The target is a DUF6682 family protein from Pseudomonas: MNRGQLRERLRSAYLDDTAQPYLWEDDLLDSFLEEAQQEAAIRSRSLVDTLQLPLVKGQGNYTLADAVLDVTRFRVPGAGSLGRTSMEELDESGNWEQRQGRPTHYSFTSTQCSGDGVLIVYPAPGSDGAATLTVQRLPAALVDDNSEPELPAHQHLFLLDWAAHRAFSLRDSDAEDQARAAQHEGAFAAIFGERLDAKAMRKRAEKRPRQTKINTAWR

The starting design is a 64-residue minibinder: SDEPTFAVARLDADGRPYIEDLLRVRIADGIAHVERRRAPRPLDEDEYELIERDDDYLLFRRRR

Here is the predicted structure of the unmutated complex.
Amino acid sequence: MNRGQLRERLRSAYLDDTAQPYLWEDDLLDSFLEEAQQEAAIRSRSLVDTLQLPLVKGQGNYTLADAVLDVTRFRVPGAGSLGRTSMEELDESGNWEQRQGRPTHYSFTSTQCSGDGVLIVYPAPGSDGAATLTVQRLPAALVDDNSEPELPAHQHLFLLDWAAHRAFSLRDSDAEDQARAAQHEGAFAAIFGERLDAKAMRKRAEKRPRQTKINTAWR
Amino acid sequence: SDEPTFAVARLDADGRPYIEDLLRVRIADGIAHVERRRAPRPLDEDEYELIERDDDYLLFRRRR
Repeated sequence: MNRGQLRERLRSAYLDDTAQPYLWEDDLLDSFLEEAQQEAAIRSRSLVDTLQLPLVKGQGNYTLADAVLDVTRFRVPGAGSLGRTSMEELDESGNWEQRQGRPTHYSFTSTQCSGDGVLIVYPAPGSDGAATLTVQRLPAALVDDNSEPELPAHQHLFLLDWAAHRAFSLRDSDAEDQARAAQHEGAFAAIFGERLDAKAMRKRAEKRPRQTKINTAWR
Repeated sequence: SDEPTFAVARLDADGRPYIEDLLRVRIADGIAHVERRRAPRPLDEDEYELIERDDDYLLFRRRR
């Protein structure tokens, strides 16, 4: 469904706001739909992509402009996938910042709401090269009524639960309804999950896996 | 400038490099800021040199 179709469905089926003058104008509902797709991606981490990164000789620190929430795999030709590490573990190894050579580890730290995470490659590359990243990212903005959410088609309608939650949460409006707002947020969370708090997000991003994914999947 | 540009390409049906994205790297205060822009077009091998190959992609650097 595109943004225009989502707004019309939201207005008619969720808000019952089809008679003018509207209780919620189109621009406001469109902003709630934008929030919905961003929130869905943050909570579910299901929007996965592959990015290529140029590795510059001697350069270990990188920022990514691609709205990256996390880097789940870092692969270098000839070396395979790098081990994930944290700043804390690197600091325990002493003079890590000045080491150059073939990369063996990466660290990624992101703020929950920024698109500009800090990626560390250790050791810093001894030569120019490339890496392939597997990332979890934010969707492209819905810029017009023809824009579609970067979600499976069967999940598009669940974005309306977030938008309805926001619409009924407006303080001091004629349409304020905290009970409906809570019900819709609960419905949204049932599909996309809950927000992790900032401490849990930092710990998850810094964690280095010690077990194989197969072993974890059977437990 | 001191902002190297790279091209991410794949081979087309004729086995020739075709650019998908351009990557510009700006280094400031010891940090490489990588910007990506979609720029689909045939790769000019006079303008770009191959620096790395992965199974799915080729990375080129713009010649100075």

The site lies mostly on target strands. The binder's third strand pairs with the target backbone at N61, T63 and A65, while nonpolar binder side chains gather around target P54. Every structure here, and every gain, loss or tie, is computed rather than measured. Each variant is made from the best design so far, the incumbent, and compared with it.

How do P40D and L59Y together change affinity for the target?

Result: They are predicted to raise it, and both are carried forward. On the binder's fifth strand, L59 lies against target P54 and A130. Tyrosine keeps A130, trades P54 for target Q52 and hydrogen-bonds to target T132. Binder F6 and V25 also gain target V56, while binder D54 loses its bonds to target R75 and T132. Binder loop position 40 makes no lasting contact either way, so the tyrosine is the likelier contributor, though neither substitution is tested alone.

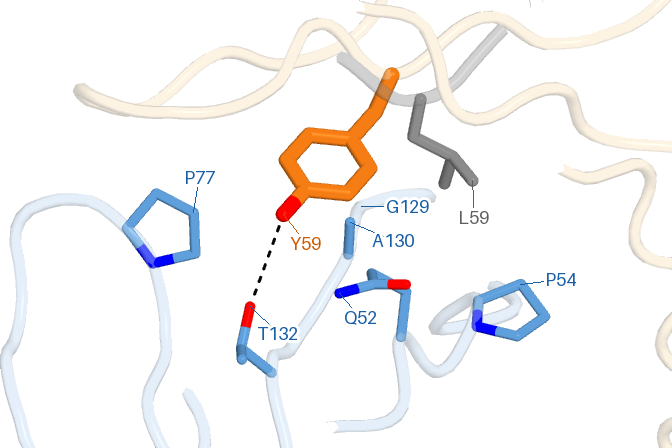
L59Y near target Q52, P54, A130 and T132, with the old side chain gray, the new one orange and target residues blue. Dashes in these pictures mark polar contacts in a single prediction; only those that persist from model to model count as bonds in the text.

What verdict describes the predicted effect of E52M on binding?

Result: Negligible. The incumbent stays. Binder E52, on the fourth strand, touches target P77, and methionine extends that contact to target G129 and A130. Covering more of this patch brings no evident benefit.

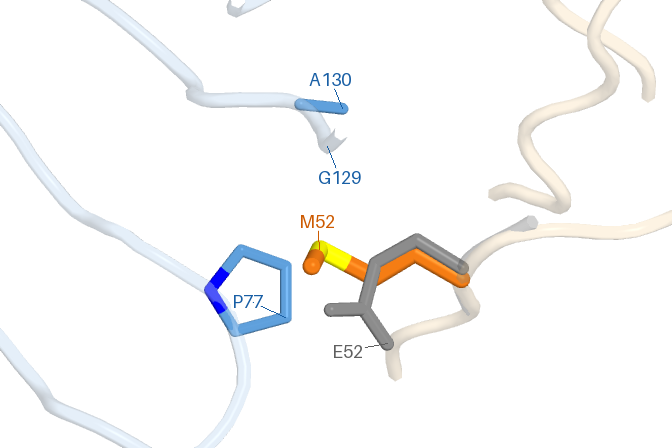
E52M beside target P77, G129 and A130.

True or false: would V25Y outperform the incumbent in binding the target?

Result: False, it is predicted to do far worse. Binder V25, on the second strand, nestles against target P54 and V56. With tyrosine, the binder can no longer be placed reliably, which suggests that the large ring does not fit the space valine fills.

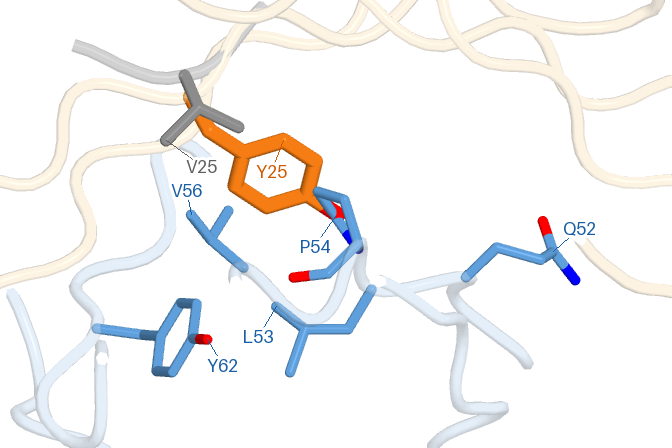
V25Y overlaid on the incumbent's pose, near target P54, V56 and Y62.

Tighter or looser binding after I31M?

Result: Neither, really, by prediction, so isoleucine stays. Binder I31, on the pairing strand, rests against target N61 and Y62. Methionine also reaches target T63 and V118, while binder Y57 loses target Q52. Again, a longer reach yields no net gain.

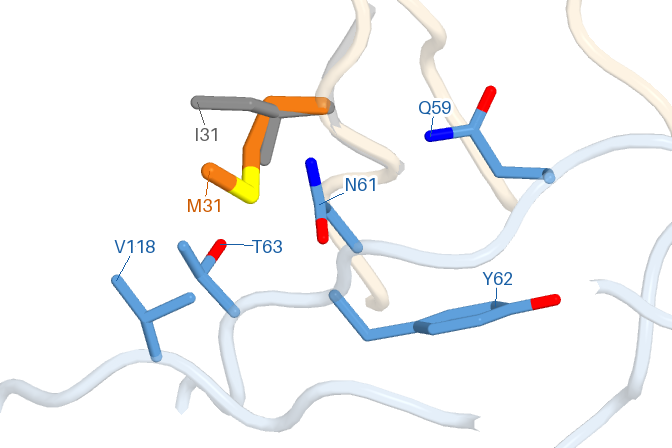
I31M with target N61, Y62, T63 and V118.

Is I31V an upgrade over the incumbent?

Result: No, it is a predicted sideways move and is not kept. Valine is one carbon smaller yet still meets target N61 and Y62, so isoleucine's extra bulk appears dispensable.

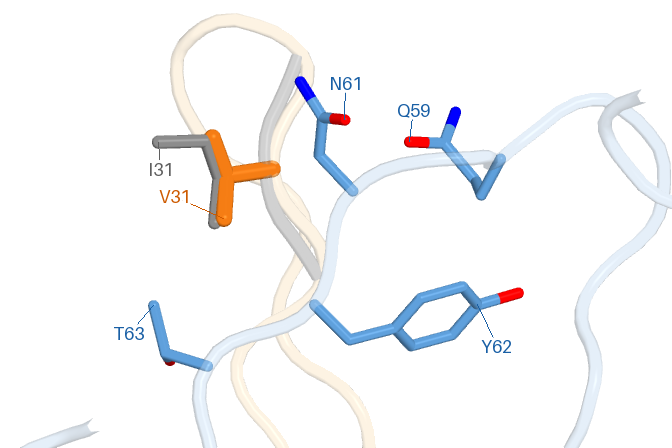
I31V next to target N61 and Y62.

Could A32Y strengthen the binder's hold on the target?

Result: No, predicted binding falls sharply. Binder A32 makes backbone hydrogen bonds with target N61 and T63 and sits against target Y62. The variant has no dependable bound arrangement. Paired strands must lie close together, and a bulky ring here plausibly holds them apart.

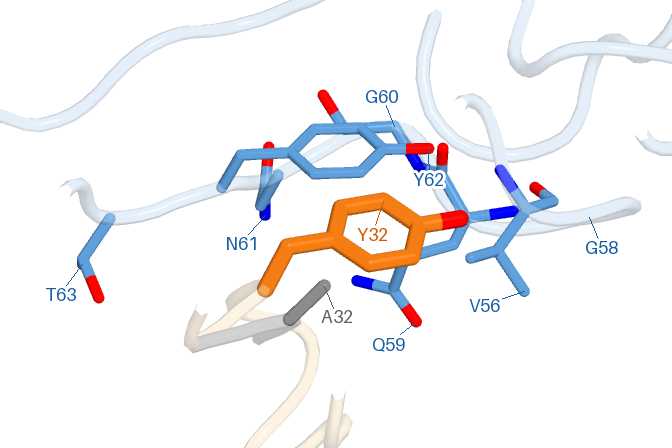
A32Y overlaid on the incumbent's pose, among target Q59, N61, Y62 and T63.

What does A32E do to affinity?

Result: It lowers the computed affinity greatly. Alanine's close fit to target N61, Y62 and T63 again gives way to an uncertain placement. Burying a charge could be costly, but limited room would explain both glutamate and tyrosine.

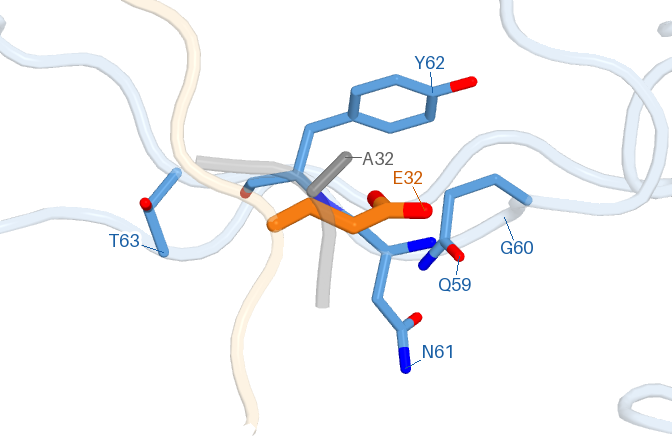
A32E overlaid on the incumbent's pose, beside target N61, Y62 and T63.

What follows for binding from E52L with D54R?

Result: Decline, and the predicted drop is large. Binder position 52 shifts from target P77 to G129 and A130, while loop position 54 stays on P77. Elsewhere, binder F6 and V25 lose target V56, and binder L23 loses target Q52. Binder R36 and R38 gain salt bridges to target D49, but R36 also nears the like charge of target R137. This wider rearrangement may be the cost, and it cannot be assigned to either substitution alone.

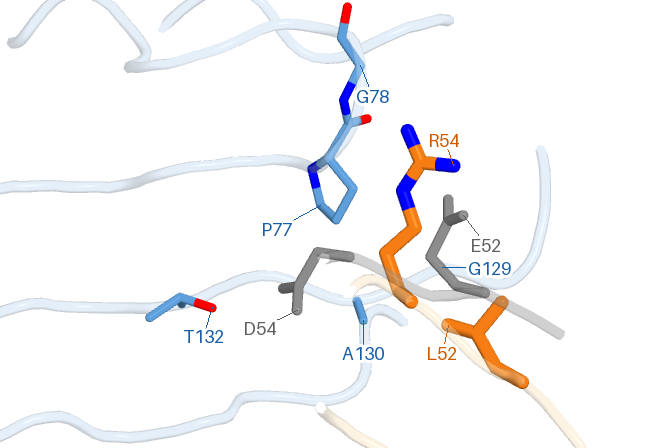
E52L and D54R near target P77, G129 and A130.

True or false: would H33E with E35R bind better than the incumbent?

Result: False, the pair is expected to fall far short. Both positions lie on the binder's pairing strand. H33 hydrogen-bonds to target T63, which glutamate only grazes, while arginine at 35 turns a marginal contact with target A65 into a fuller one. The lost hydrogen bond is a reasonable suspect, although the two effects are not separated.

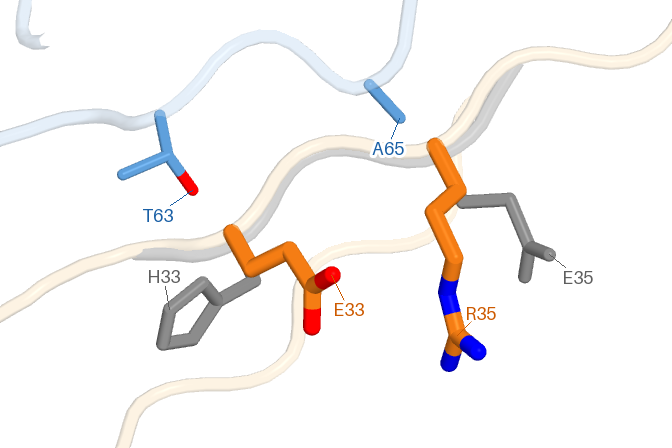
H33E and E35R alongside target T63 and A65.

Does I31T make binding tighter or looser?

Result: Tighter, as modelled, and this variant becomes the incumbent. Threonine keeps the contacts with target N61 and Y62, while binder Y57 loses target Q52, so the contacts do not explain the gain. Since methionine and the similarly shaped valine only tie with isoleucine, the hydroxyl may suit the polar surroundings of target N61.

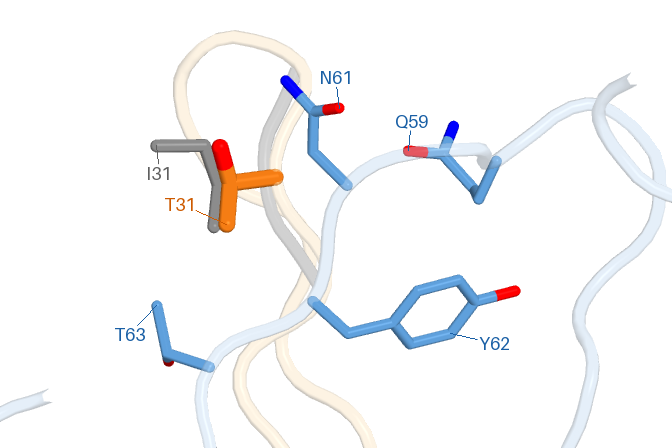
I31T beside target N61 and Y62.

Would R53Y be an upgrade for binding?

Result: No, it is a steep predicted downgrade. On the binder's fourth strand, arginine and tyrosine alike only brush target P77. The contacts offer no explanation, though an effect on the binder's own fold or charge is possible.

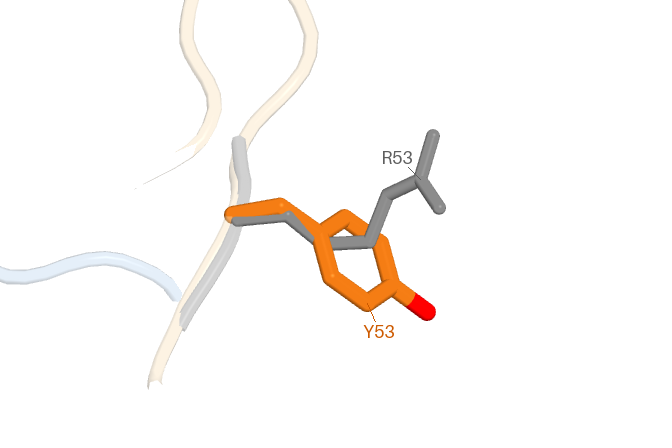
R53Y, with no target residue close enough to be drawn.

Could L23Q with T31V boost binding?

Result: No, predicted binding is much weaker. Binder L23, on the second strand, covers target Q52 and P54, and binder T31 meets target N61 and Y62. The variant finds no convincing position on the target. It differs only by L23Q from the earlier I31V variant, which keeps its place, so the glutamine accounts for that loss. A polar amide is probably a poor partner for the nonpolar ring of target P54.

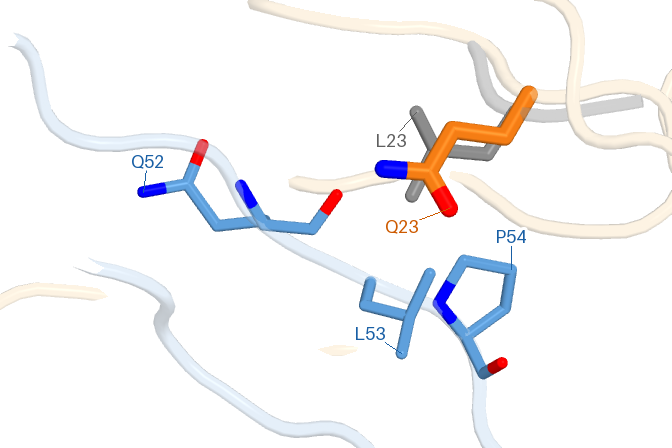
L23Q overlaid on the incumbent's pose, near target Q52, L53 and P54.

How does affinity respond to V8I with A32M?

Result: It is predicted to drop a long way. Binder V8, on the first strand, touches target Q52, and binder A32 pairs with target N61 and T63. The new complex is too uncertain for its contacts to be read. Crowding at 32 would fit the tyrosine and glutamate variants, but V8I may contribute too.

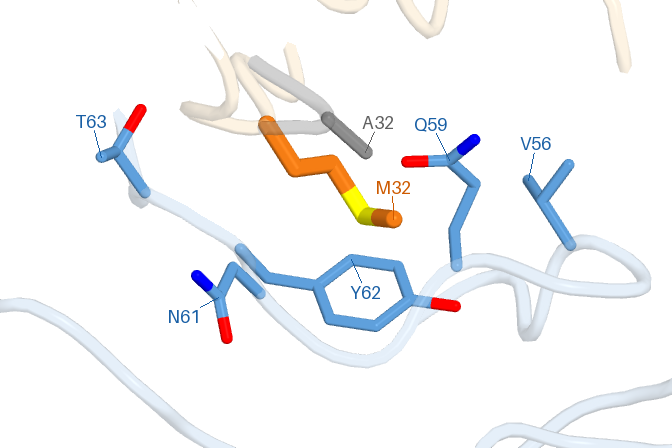
A32M overlaid on the incumbent's pose, near target V56, N61, Y62 and T63.

Which word sums up the expected effect of P4R on binding?

Result: Improvement, and the substitution is kept. Binder P4, on the first strand, has no persistent target contact, whereas arginine lightly touches target V56 and D128. Binder Y57 regains target Q52, but binder V25 loses target V56 and binder Y59 loses its hydrogen bond to target T132. A positive charge near acidic D128 may help, as may removing proline from a strand, but such faint contacts cannot settle the cause.

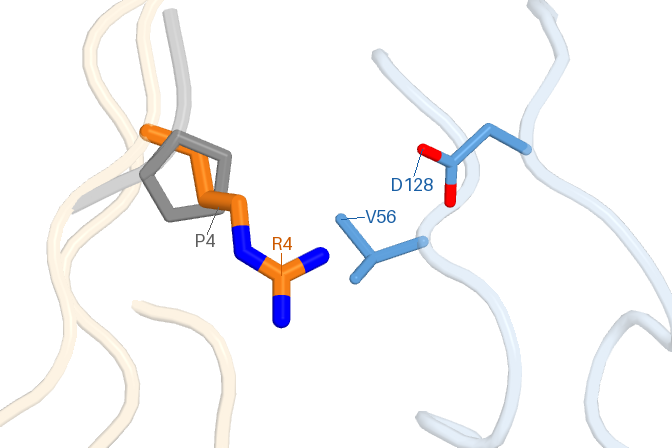
P4R with target V56 and D128.

True or false: would F6V with I27T beat the incumbent at binding?

Result: False, it is predicted to underperform. Binder F6, on the first strand, spans target P54 and V56, whereas valine reaches only P54. On the second strand, binder I27 leans on target Q59, which threonine scarcely meets. Binder I51 and R61 also lose packing against target D128. New contacts, including a salt bridge from binder R4 to D128, apparently fail to make up for the lost packing. Either substitution, or both, could be responsible.

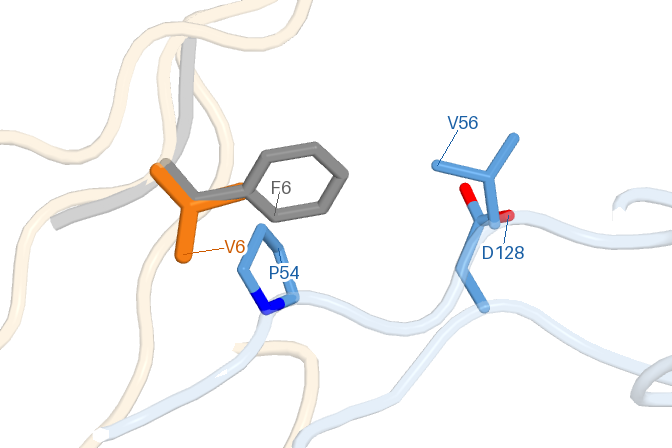
F6V near target P54, V56 and D128.

The best design overall carries P4R, I31T, P40D and L59Y, and is predicted to bind far better than the start: SDERTFAVARLDADGRPYIEDLLRVRIADGTAHVERRRADRPLDEDEYELIERDDDYLYFRRRR

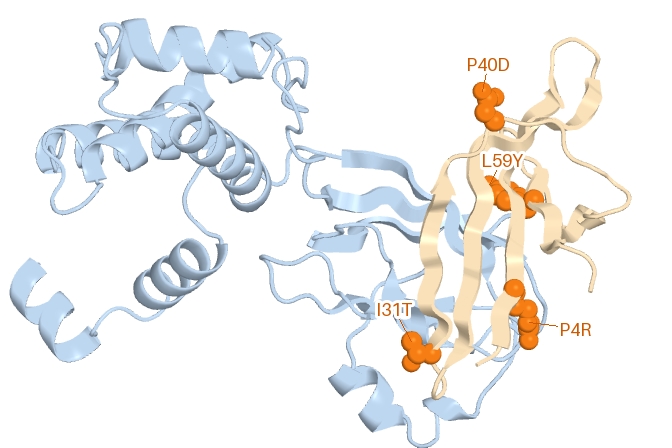
The final complex, with the target pale blue, the binder pale orange and the side chains that differ from the start as orange spheres.

What, then, does this target want from a binder? The predictions favor a strand paired closely with target N61 and T63, bearing a small polar threonine at 31, a tiny alanine at 32 and a hydrogen-bonding histidine at 33. Around target P54, they favor nonpolar side chains of fitting size, supplied by binder F6, L23, V25 and V34, with binder I27 against target Q59. Toward the edges, they favor binder R4 near target D128 and probably binder Y59 against target Q52 and A130.

They argue against larger residues at binder position 32, a bulky ring at 25, a polar amide at 23 and tyrosine at 53. The pairs E52L with D54R, H33E with E35R, and F6V with I27T are also disfavored. Methionine at 31 or 52 touches more of the target without improving predicted binding, so fit and chemistry appear to matter more than reach.